SUS1 is a small protein involved in transcription and mRNA export. The target here comes from Tremellomycetes and may represent a single domain, and the binder is a nanobody.

Target sequence: MSQTTTPDEATLNAIRQRLMETGDWERIQKLLRAHLEESGWVDDLKDLAKERARAQEMPNLEALVKEISENAAGMVNESVRRDVTVEIESVLDREVDQA

Starting nanobody: QVQLQESGGGLVQAGGSLRLSCAASGSTFGIFYTGWYRQAPGKLRELVAAIFDDGSTVYADSVKGRFTISRDNAKNTVYLQMNSLKAEDTAVYYCNAILITVSGVFDYWGQGTQVTVSS

Folding the sequences together gives this model.
Amino acid sequence: MSQTTTPDEATLNAIRQRLMETGDWERIQKLLRAHLEESGWVDDLKDLAKERARAQEMPNLEALVKEISENAAGMVNESVRRDVTVEIESVLDREVDQA
Amino acid sequence: QVQLQESGGGLVQAGGSLRLSCAASGSTFGIFYTGWYRQAPGKLRELVAAIFDDGSTVYADSVKGRFTISRDNAKNTVYLQMNSLKAEDTAVYYCNAILITVSGVFDYWGQGTQVTVSS
């Protein structure tokens, strides 16, 4: 039975730094951006912003930007999450196998 | 980067009209929203009117029927036509633009233009 552990923040920062040194961080970010663009994520955020502005007679700009930002991560569709997670796991598995 | 330049402010008598312009330059691709805000001395900045990339608009209750926001895409310029001006419309008017991209949400502000409505 494999044990699942949650890395602490220092461990996560070290992994991020290693990925930046190997170029994997930039590659993963580019993959995420490409998938977000293909999924229509930006258009979904724009639609949300327009819905909230229409639902309020006079929306505050700062409140609108905050609401978009708070919802942005949750609006990433499942296929994008899965594809990026698979790539992250592939990179992490390479590091474990070397150990 | 987007730069916003407001113009058209000035001194006007109550009941008069003024047209503000907000010209955008730089990387204007992807501007989703352009809005006019105003701030009177000692008050918080408040939204006056805004126009979205699809041409839909919103207005503050205090300016509905008196102010009209419009856009000229060929000039990358958004206008605020202000009619039937009142003393309470006296403020610095700021232009704002929002871009929504896969890299984030960015907002840009102009330097402001003074509108003073005299009795």

The site is largely helical. It combines nonpolar target residues, including L45, A49, L61, V65 and I68, with the charged R33, E37, K46, K50 and R54 and a loop running from Q56 to P59. Residues are numbered sequentially along each chain, without an antibody numbering scheme. All structures and changes in binding are computed from predicted interfaces, not measured. Each variant is compared with the working design, the best obtained up to that point.

## Variant 1

With Y59F, N96E and I100M, the nanobody underperforms in silico. In the starting design, its N96 rests against target L61 and its I100 against target L45 and K46. Placing a charge beside a leucine may be costly, but the variant has no reliable docking geometry to confirm this.

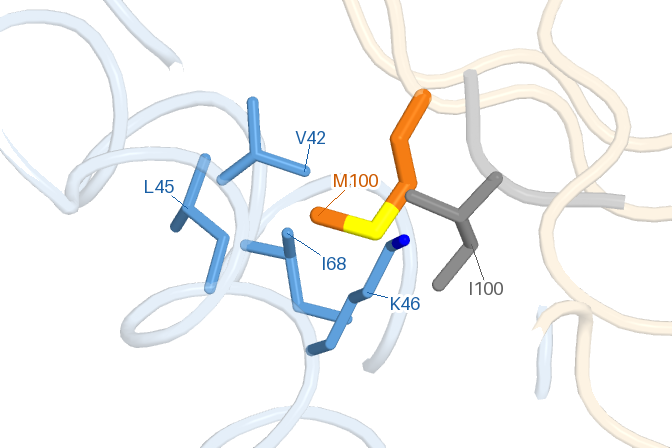
I100M is shown near target V42, L45, K46 and I68, with the old side chain gray, the new one orange and target residues blue. Only one of the repeated predictions is pictured each time, with dashes for its possible hydrogen bonds; only those that persist from model to model count as bonds in the text.

## Variant 2

F32H, Y33L, D53S and S103G are together predicted to destabilize the complex. Binder F32 lies against target K46, A49 and K50, while binder D53 forms salt bridges with both lysines. The new placement is uncertain, although histidine is more polar than phenylalanine and serine cannot supply the charge.

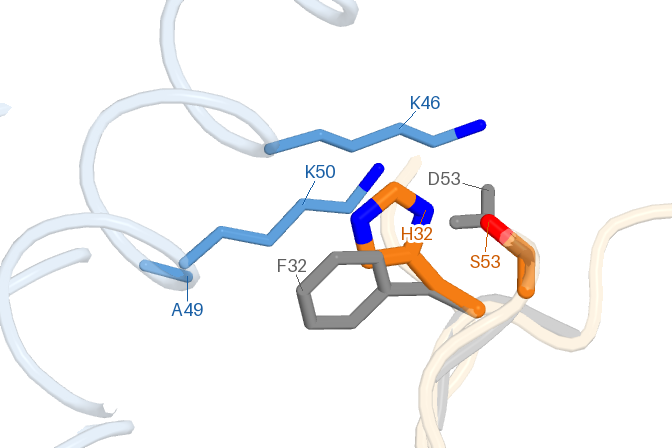
F32H and D53S are overlaid on the earlier pose beside target K46, A49 and K50.

## Variant 3

The combination F32E, F52Y, I100F and S103D underperforms in silico, and its position on the target is unresolved. Glutamate might complement the nearby target lysines, but it removes the ring that covers A49. Phenylalanine may also fit poorly where isoleucine meets target L45.

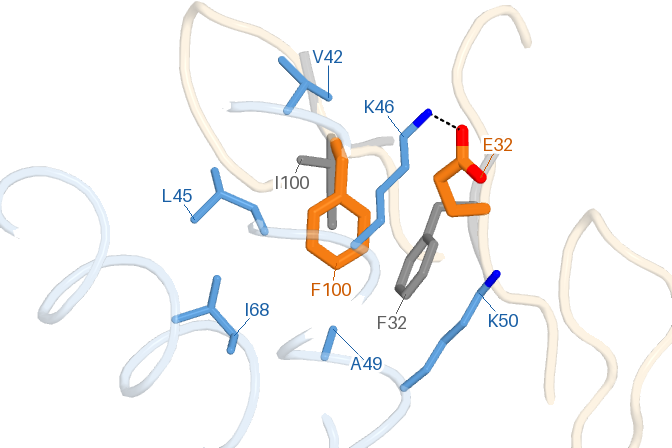
I100F and F32E appear with target V42, L45, K46, A49, K50 and I68.

## Variant 4

The single replacement D107V is predicted to stabilize the complex. The CDR3 aspartate has no persistent target contact, whereas valine reaches target V65, and binder I100 gains a contact with target I68. A nonpolar side chain probably suits the edge of this hydrophobic patch better than a carboxylate. D107V enters the working design.

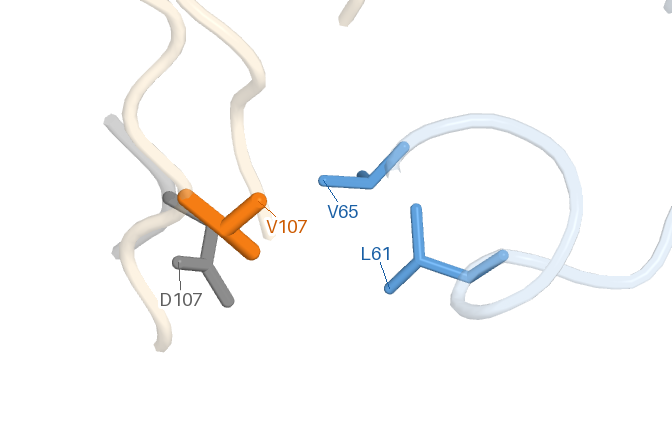
D107V is shown beside target L61 and V65.

## Variant 5

F52W, D54E, I100A and V105A underperform by a wide margin in silico. The alanines shorten side chains that cover target L45, K46 and I68, plausibly leaving gaps. With no dependable model of the complex, that effect cannot be separated from the enlargement of CDR2 positions 52 and 54.

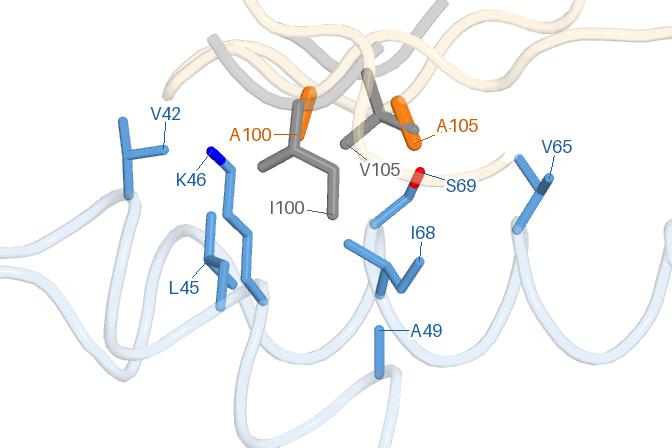
I100A and V105A are overlaid on the earlier pose near target V42, L45, K46, V65 and I68.

## Variant 6

A variant carrying F52I, V58K, V102S and S103R outperforms the working design in silico. In CDR2, I52 keeps the contacts with target K50 and A53 and adds R54. Where V58 has no lasting contact, the longer K58 hydrogen-bonds to the backbone of target R54 and Q56 and lies along R54 and P59.

In CDR3, S102 gives up target L36 and V42 but hydrogen-bonds to E37, and R103 leans against target R33 despite their like charges. Binder F32 gains target I68, while binder D54 loses its salt bridge to target K50. The new hydrogen bonds may outweigh the losses, though no replacement is isolated. All four are carried forward.

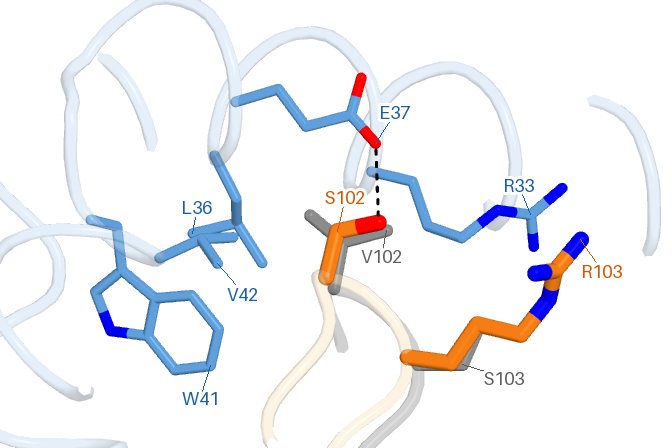
V102S and S103R appear with target R33, L36, E37, W41 and V42.

## Variant 7

F32L, I52R and S102P are predicted to destabilize the complex severely. No credible pose emerges, but each has a possible cost. Leucine offers less surface than the ring it replaces, arginine brings positive charge toward target K50 and R54, and proline lacks the hydroxyl available to target E37.

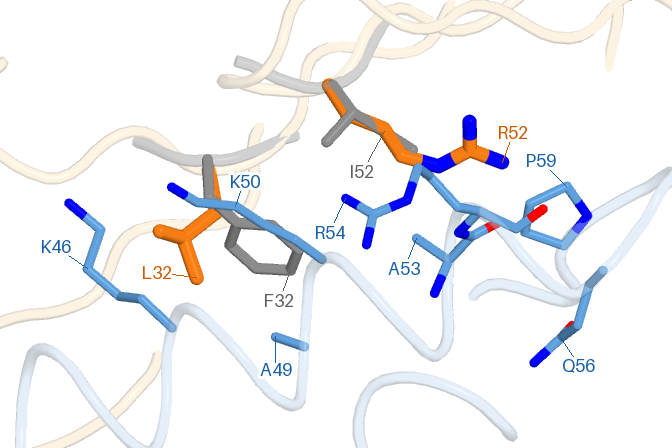
F32L and I52R are overlaid on the earlier pose near target A49, K50, A53 and R54.

## Variant 8

With K58E, I98L, I100V and R103S, the design underperforms markedly in silico and cannot be placed reliably. Glutamate cannot donate the hydrogen bonds that lysine offers the target backbone. The two isoleucine replacements, although conservative, reshape the surface facing target L45, L61, V65 and I68.

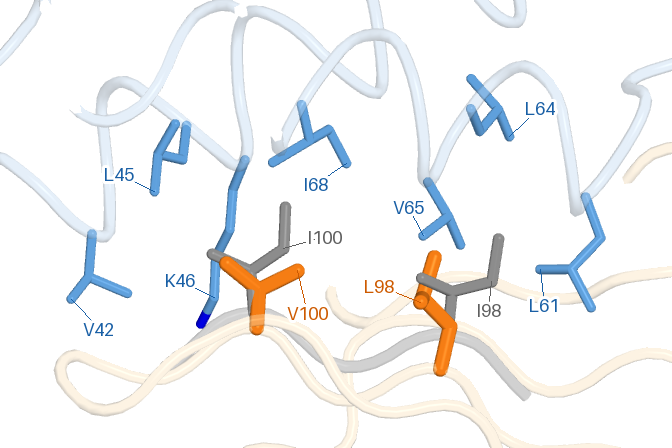
I100V and I98L are shown near target L45, K46, L61, V65 and I68.

## Variant 9

Strong destabilization of the complex is predicted for F29Y, Y33R, I100M and S102A. Binder F29 has no regular target contact, but the other replacements alter residues meeting target P59, the L45 region and E37. Lost packing or hydrogen bonding could contribute, although the new geometry is undetermined.

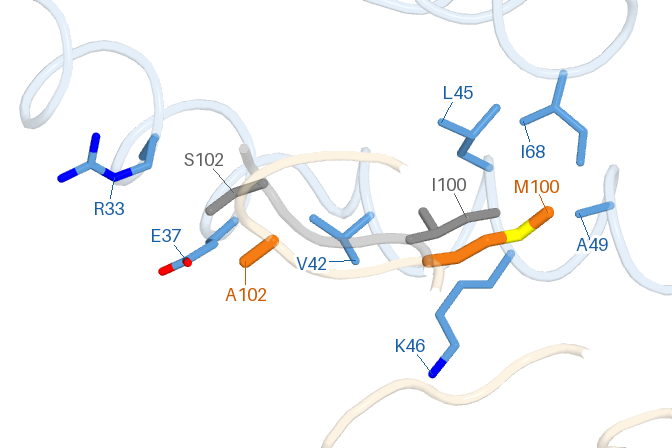
I100M and S102A are overlaid on the earlier pose near target R33, E37, L45, K46 and I68.

## Variant 10

D53E, T101S and V105I are predicted to stabilize the complex. In the working design, binder D53 pairs only with target K50, whereas the longer E53 bridges both K46 and K50. Binder I105 keeps target I68 and extends to S69, while position 101 still just grazes target W41 and V42. Added reach may explain the gain, even though binder I98 and V107 lose their packing against target V65. All three replacements join the working design.

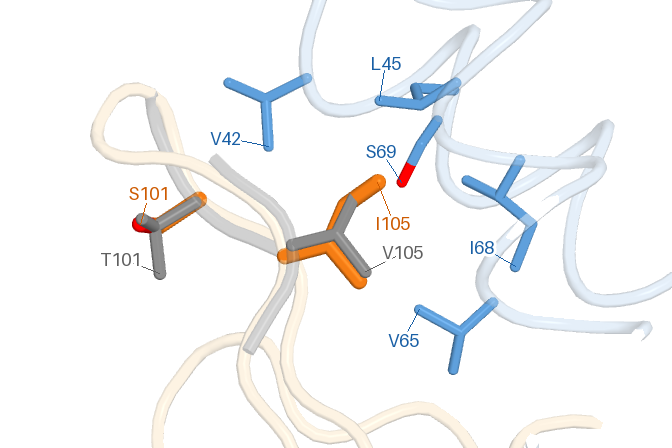
V105I and T101S appear with target V42, L45, V65, I68 and S69.

## Variant 11

On its own, Y33L underperforms in silico. The CDR1 tyrosine rests on target P59, but leucine finds no lasting partner. Binder F32 also loses target I68, and binder I52 loses target K50 and A53. New contacts from binder Y37, L47 and I98 evidently do not compensate, suggesting that the tyrosine helps seat its neighbours.

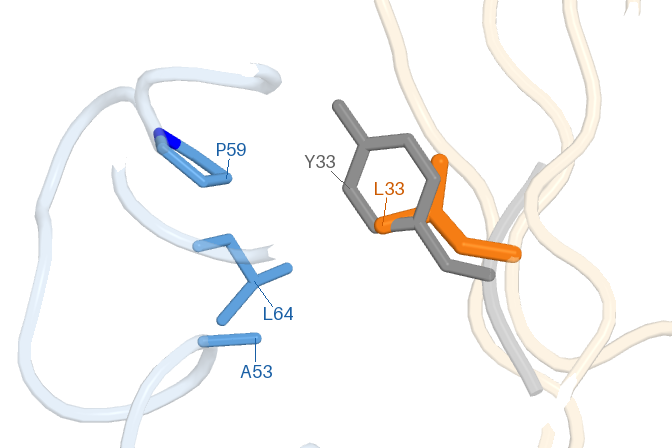
Y33L is shown with target A53, P59 and L64.

## Variant 12

S56A, N96M, I100M and I105L underperform heavily in silico, without a trustworthy binding geometry. The original residues meet target R54, L61, the L45 region and I68, respectively. Every new side chain is nonpolar, so hydrophobicity alone appears insufficient, and shape may matter as well.

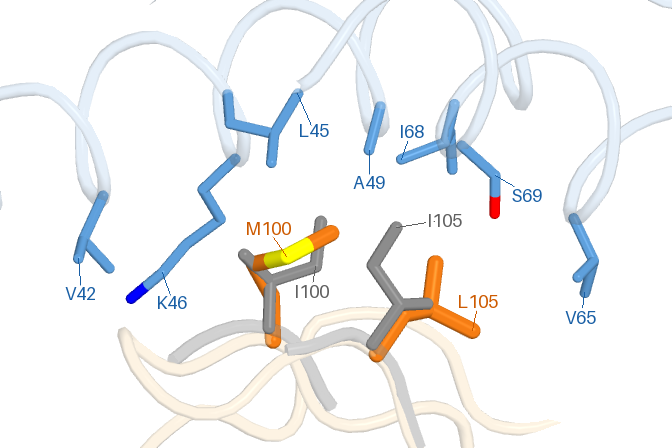
I100M and I105L appear near target L45, K46, V65, I68 and S69.

## Variant 13

G30D, F32W and D54H are predicted to destabilize the complex substantially. Binder D30 finds no stable partner, and W32 keeps target A49 and K50 but exchanges I68 for L64. Binder H54 loses the salt bridge to target R54 and only brushes K50. The nanobody shifts, and its Y33 leaves target P59. Both the larger ring and the lost charge are plausible causes.

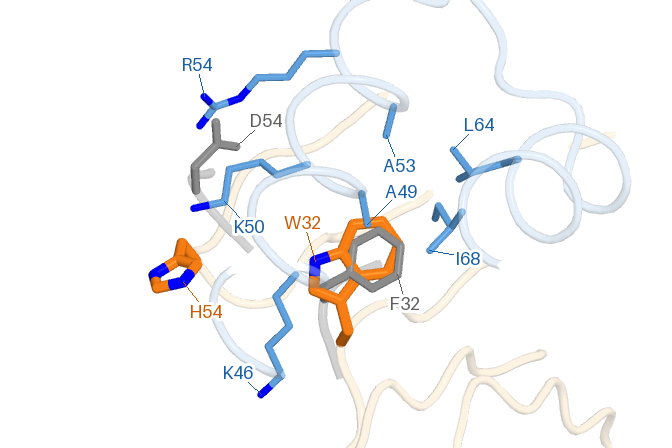
F32W and D54H are shown with target A49, K50, R54, L64 and I68.

## Variant 14

F29D leaves the predicted stability of the complex essentially unchanged. Neither side chain at this CDR1 position engages the target consistently, which probably explains why so large a chemical change matters so little. The working design retains F29.

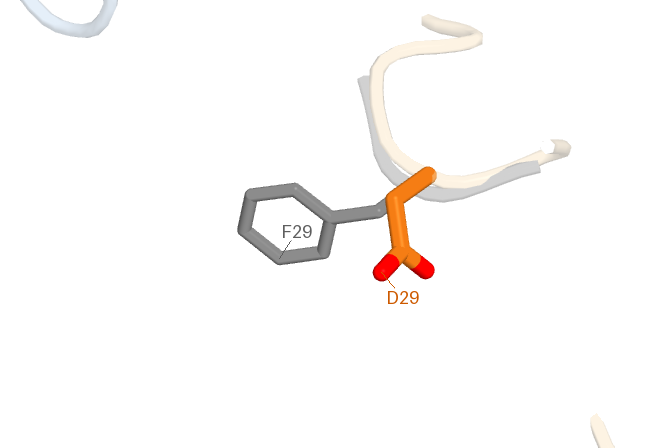
F29D is shown with no target residue close enough to be drawn.

## Variant 15

G30S, I52F, E53D and K58V underperform in silico. The last three restore starting residues: F52 loses target R54, D53 keeps both salt bridges but loses its packing against target K50, and V58 forfeits the backbone hydrogen bonds. Binder S30 makes no sustained contact. Despite some gains elsewhere, binder F32, Y33 and S56 also lose partners. This supports the CDR2 replacements as a group.

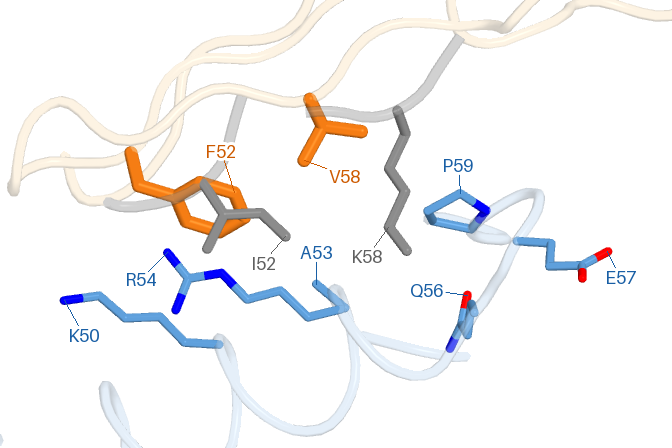
I52F and K58V appear with target K50, A53, R54, Q56 and P59.

## Variant 16

For K58N, I100A, S101T and R103G, the prediction is a greatly destabilized complex with no well-defined pose. Asparagine may be too short to reach the target backbone at R54 and Q56, while alanine and glycine remove surface facing target L45, K46 and R33.

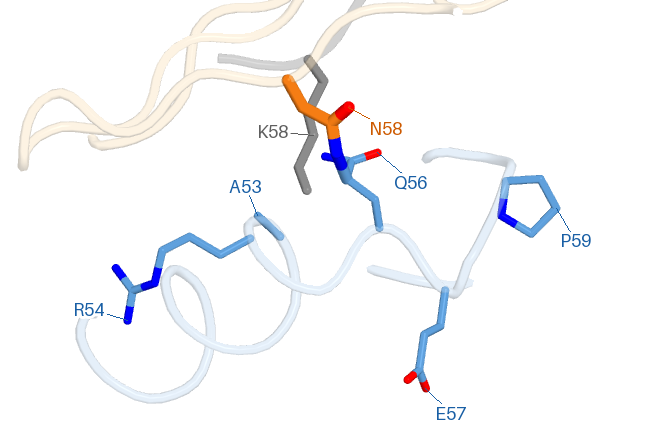
K58N is shown near target A53, R54, Q56, E57 and P59.

## Variant 17

F32Y, I52Y, D54E and R103Y underperform sharply in silico. The tyrosines at 32 and 52 add hydroxyls and bulk where the binder meets target A49, K50 and A53. Crowding is possible, but the placement is too uncertain to identify a cause.

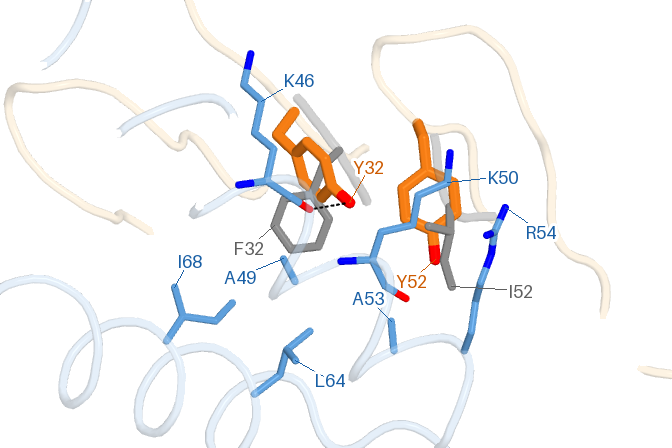
F32Y and I52Y appear with target A49, K50, A53, R54 and I68.

## Variant 18

Y59F, S102A and V107W are predicted to destabilize the complex considerably. Binder A102 stays against target R33 and E37 but loses the hydrogen bond to E37. Binder F59 skims target M58 as tyrosine does, and W107 makes fuller contact with target V65 than valine. The missing hydrogen bond is the clearest loss, although the contacts do not fully explain so large a decline.

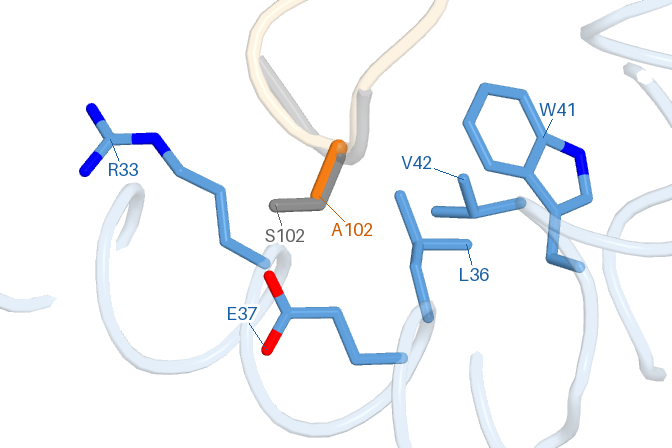
S102A is shown with target R33, L36, E37, W41 and V42.

## Variant 19

With Y59K, I98F, S102N and R103S, the nanobody underperforms greatly in silico and has no convincing docked structure. The replacements put a bulky ring where I98 meets target L61 and alter both residues facing target R33, but their separate effects are unknown.

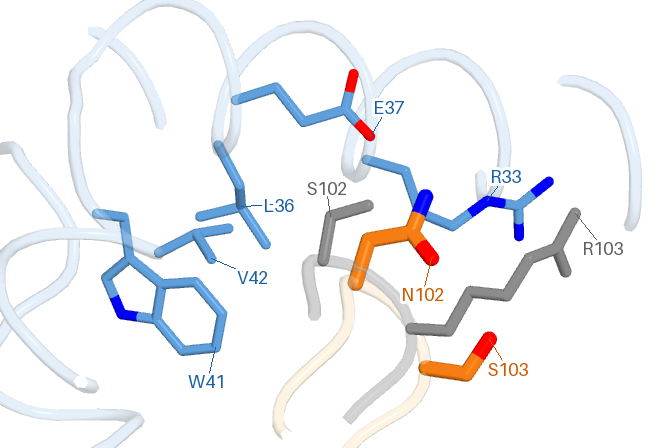
S102N and R103S are overlaid on the earlier pose near target R33, L36, E37, W41 and V42.

## What the predictions favor

The best design is variant 10, which carries F52I, D53E, V58K, T101S, V102S, S103R, V105I and D107V. It far outperforms the starting nanobody in silico, with moderate confidence in its predicted interface.

Final nanobody: QVQLQESGGGLVQAGGSLRLSCAASGSTFGIFYTGWYRQAPGKLRELVAAIIEDGSTKYADSVKGRFTISRDNAKNTVYLQMNSLKAEDTAVYYCNAILISSRGIFVYWGQGTQVTVSS

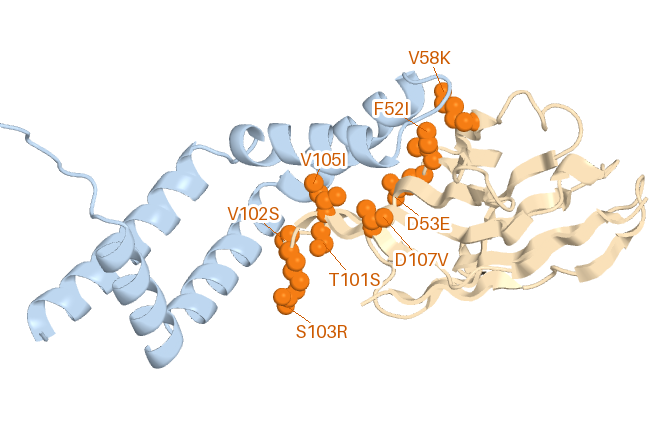
The final complex shows the target in pale blue, the binder in pale orange and the side chains that differ from the start as orange spheres.

The predictions favor branched nonpolar side chains along the target's hydrophobic surface: binder I98 at L61, I100 at L45 and I105 at I68, with valine rather than aspartate at position 107. In CDR1, they favor F32 over target A49, K50 and I68, and Y33 against target P59. The preferences at 107 and 33 are the best supported, because each rests on a single replacement.

Around the target's basic residues K46, K50 and R54, the favored CDR2 combines a compact I52 with acidic E53 and D54. Two hydrogen-bond donors complete the interface: binder K58, long enough to reach the target backbone at R54 and Q56, and the small S102 beside target E37.

The predictions argue against removing these donors, losing the acids at 53 and 54, or replacing Y33 with leucine. Every variant that alters F32 or I100 also underperforms, whether the new side chain is larger or smaller, although those replacements always occur alongside others.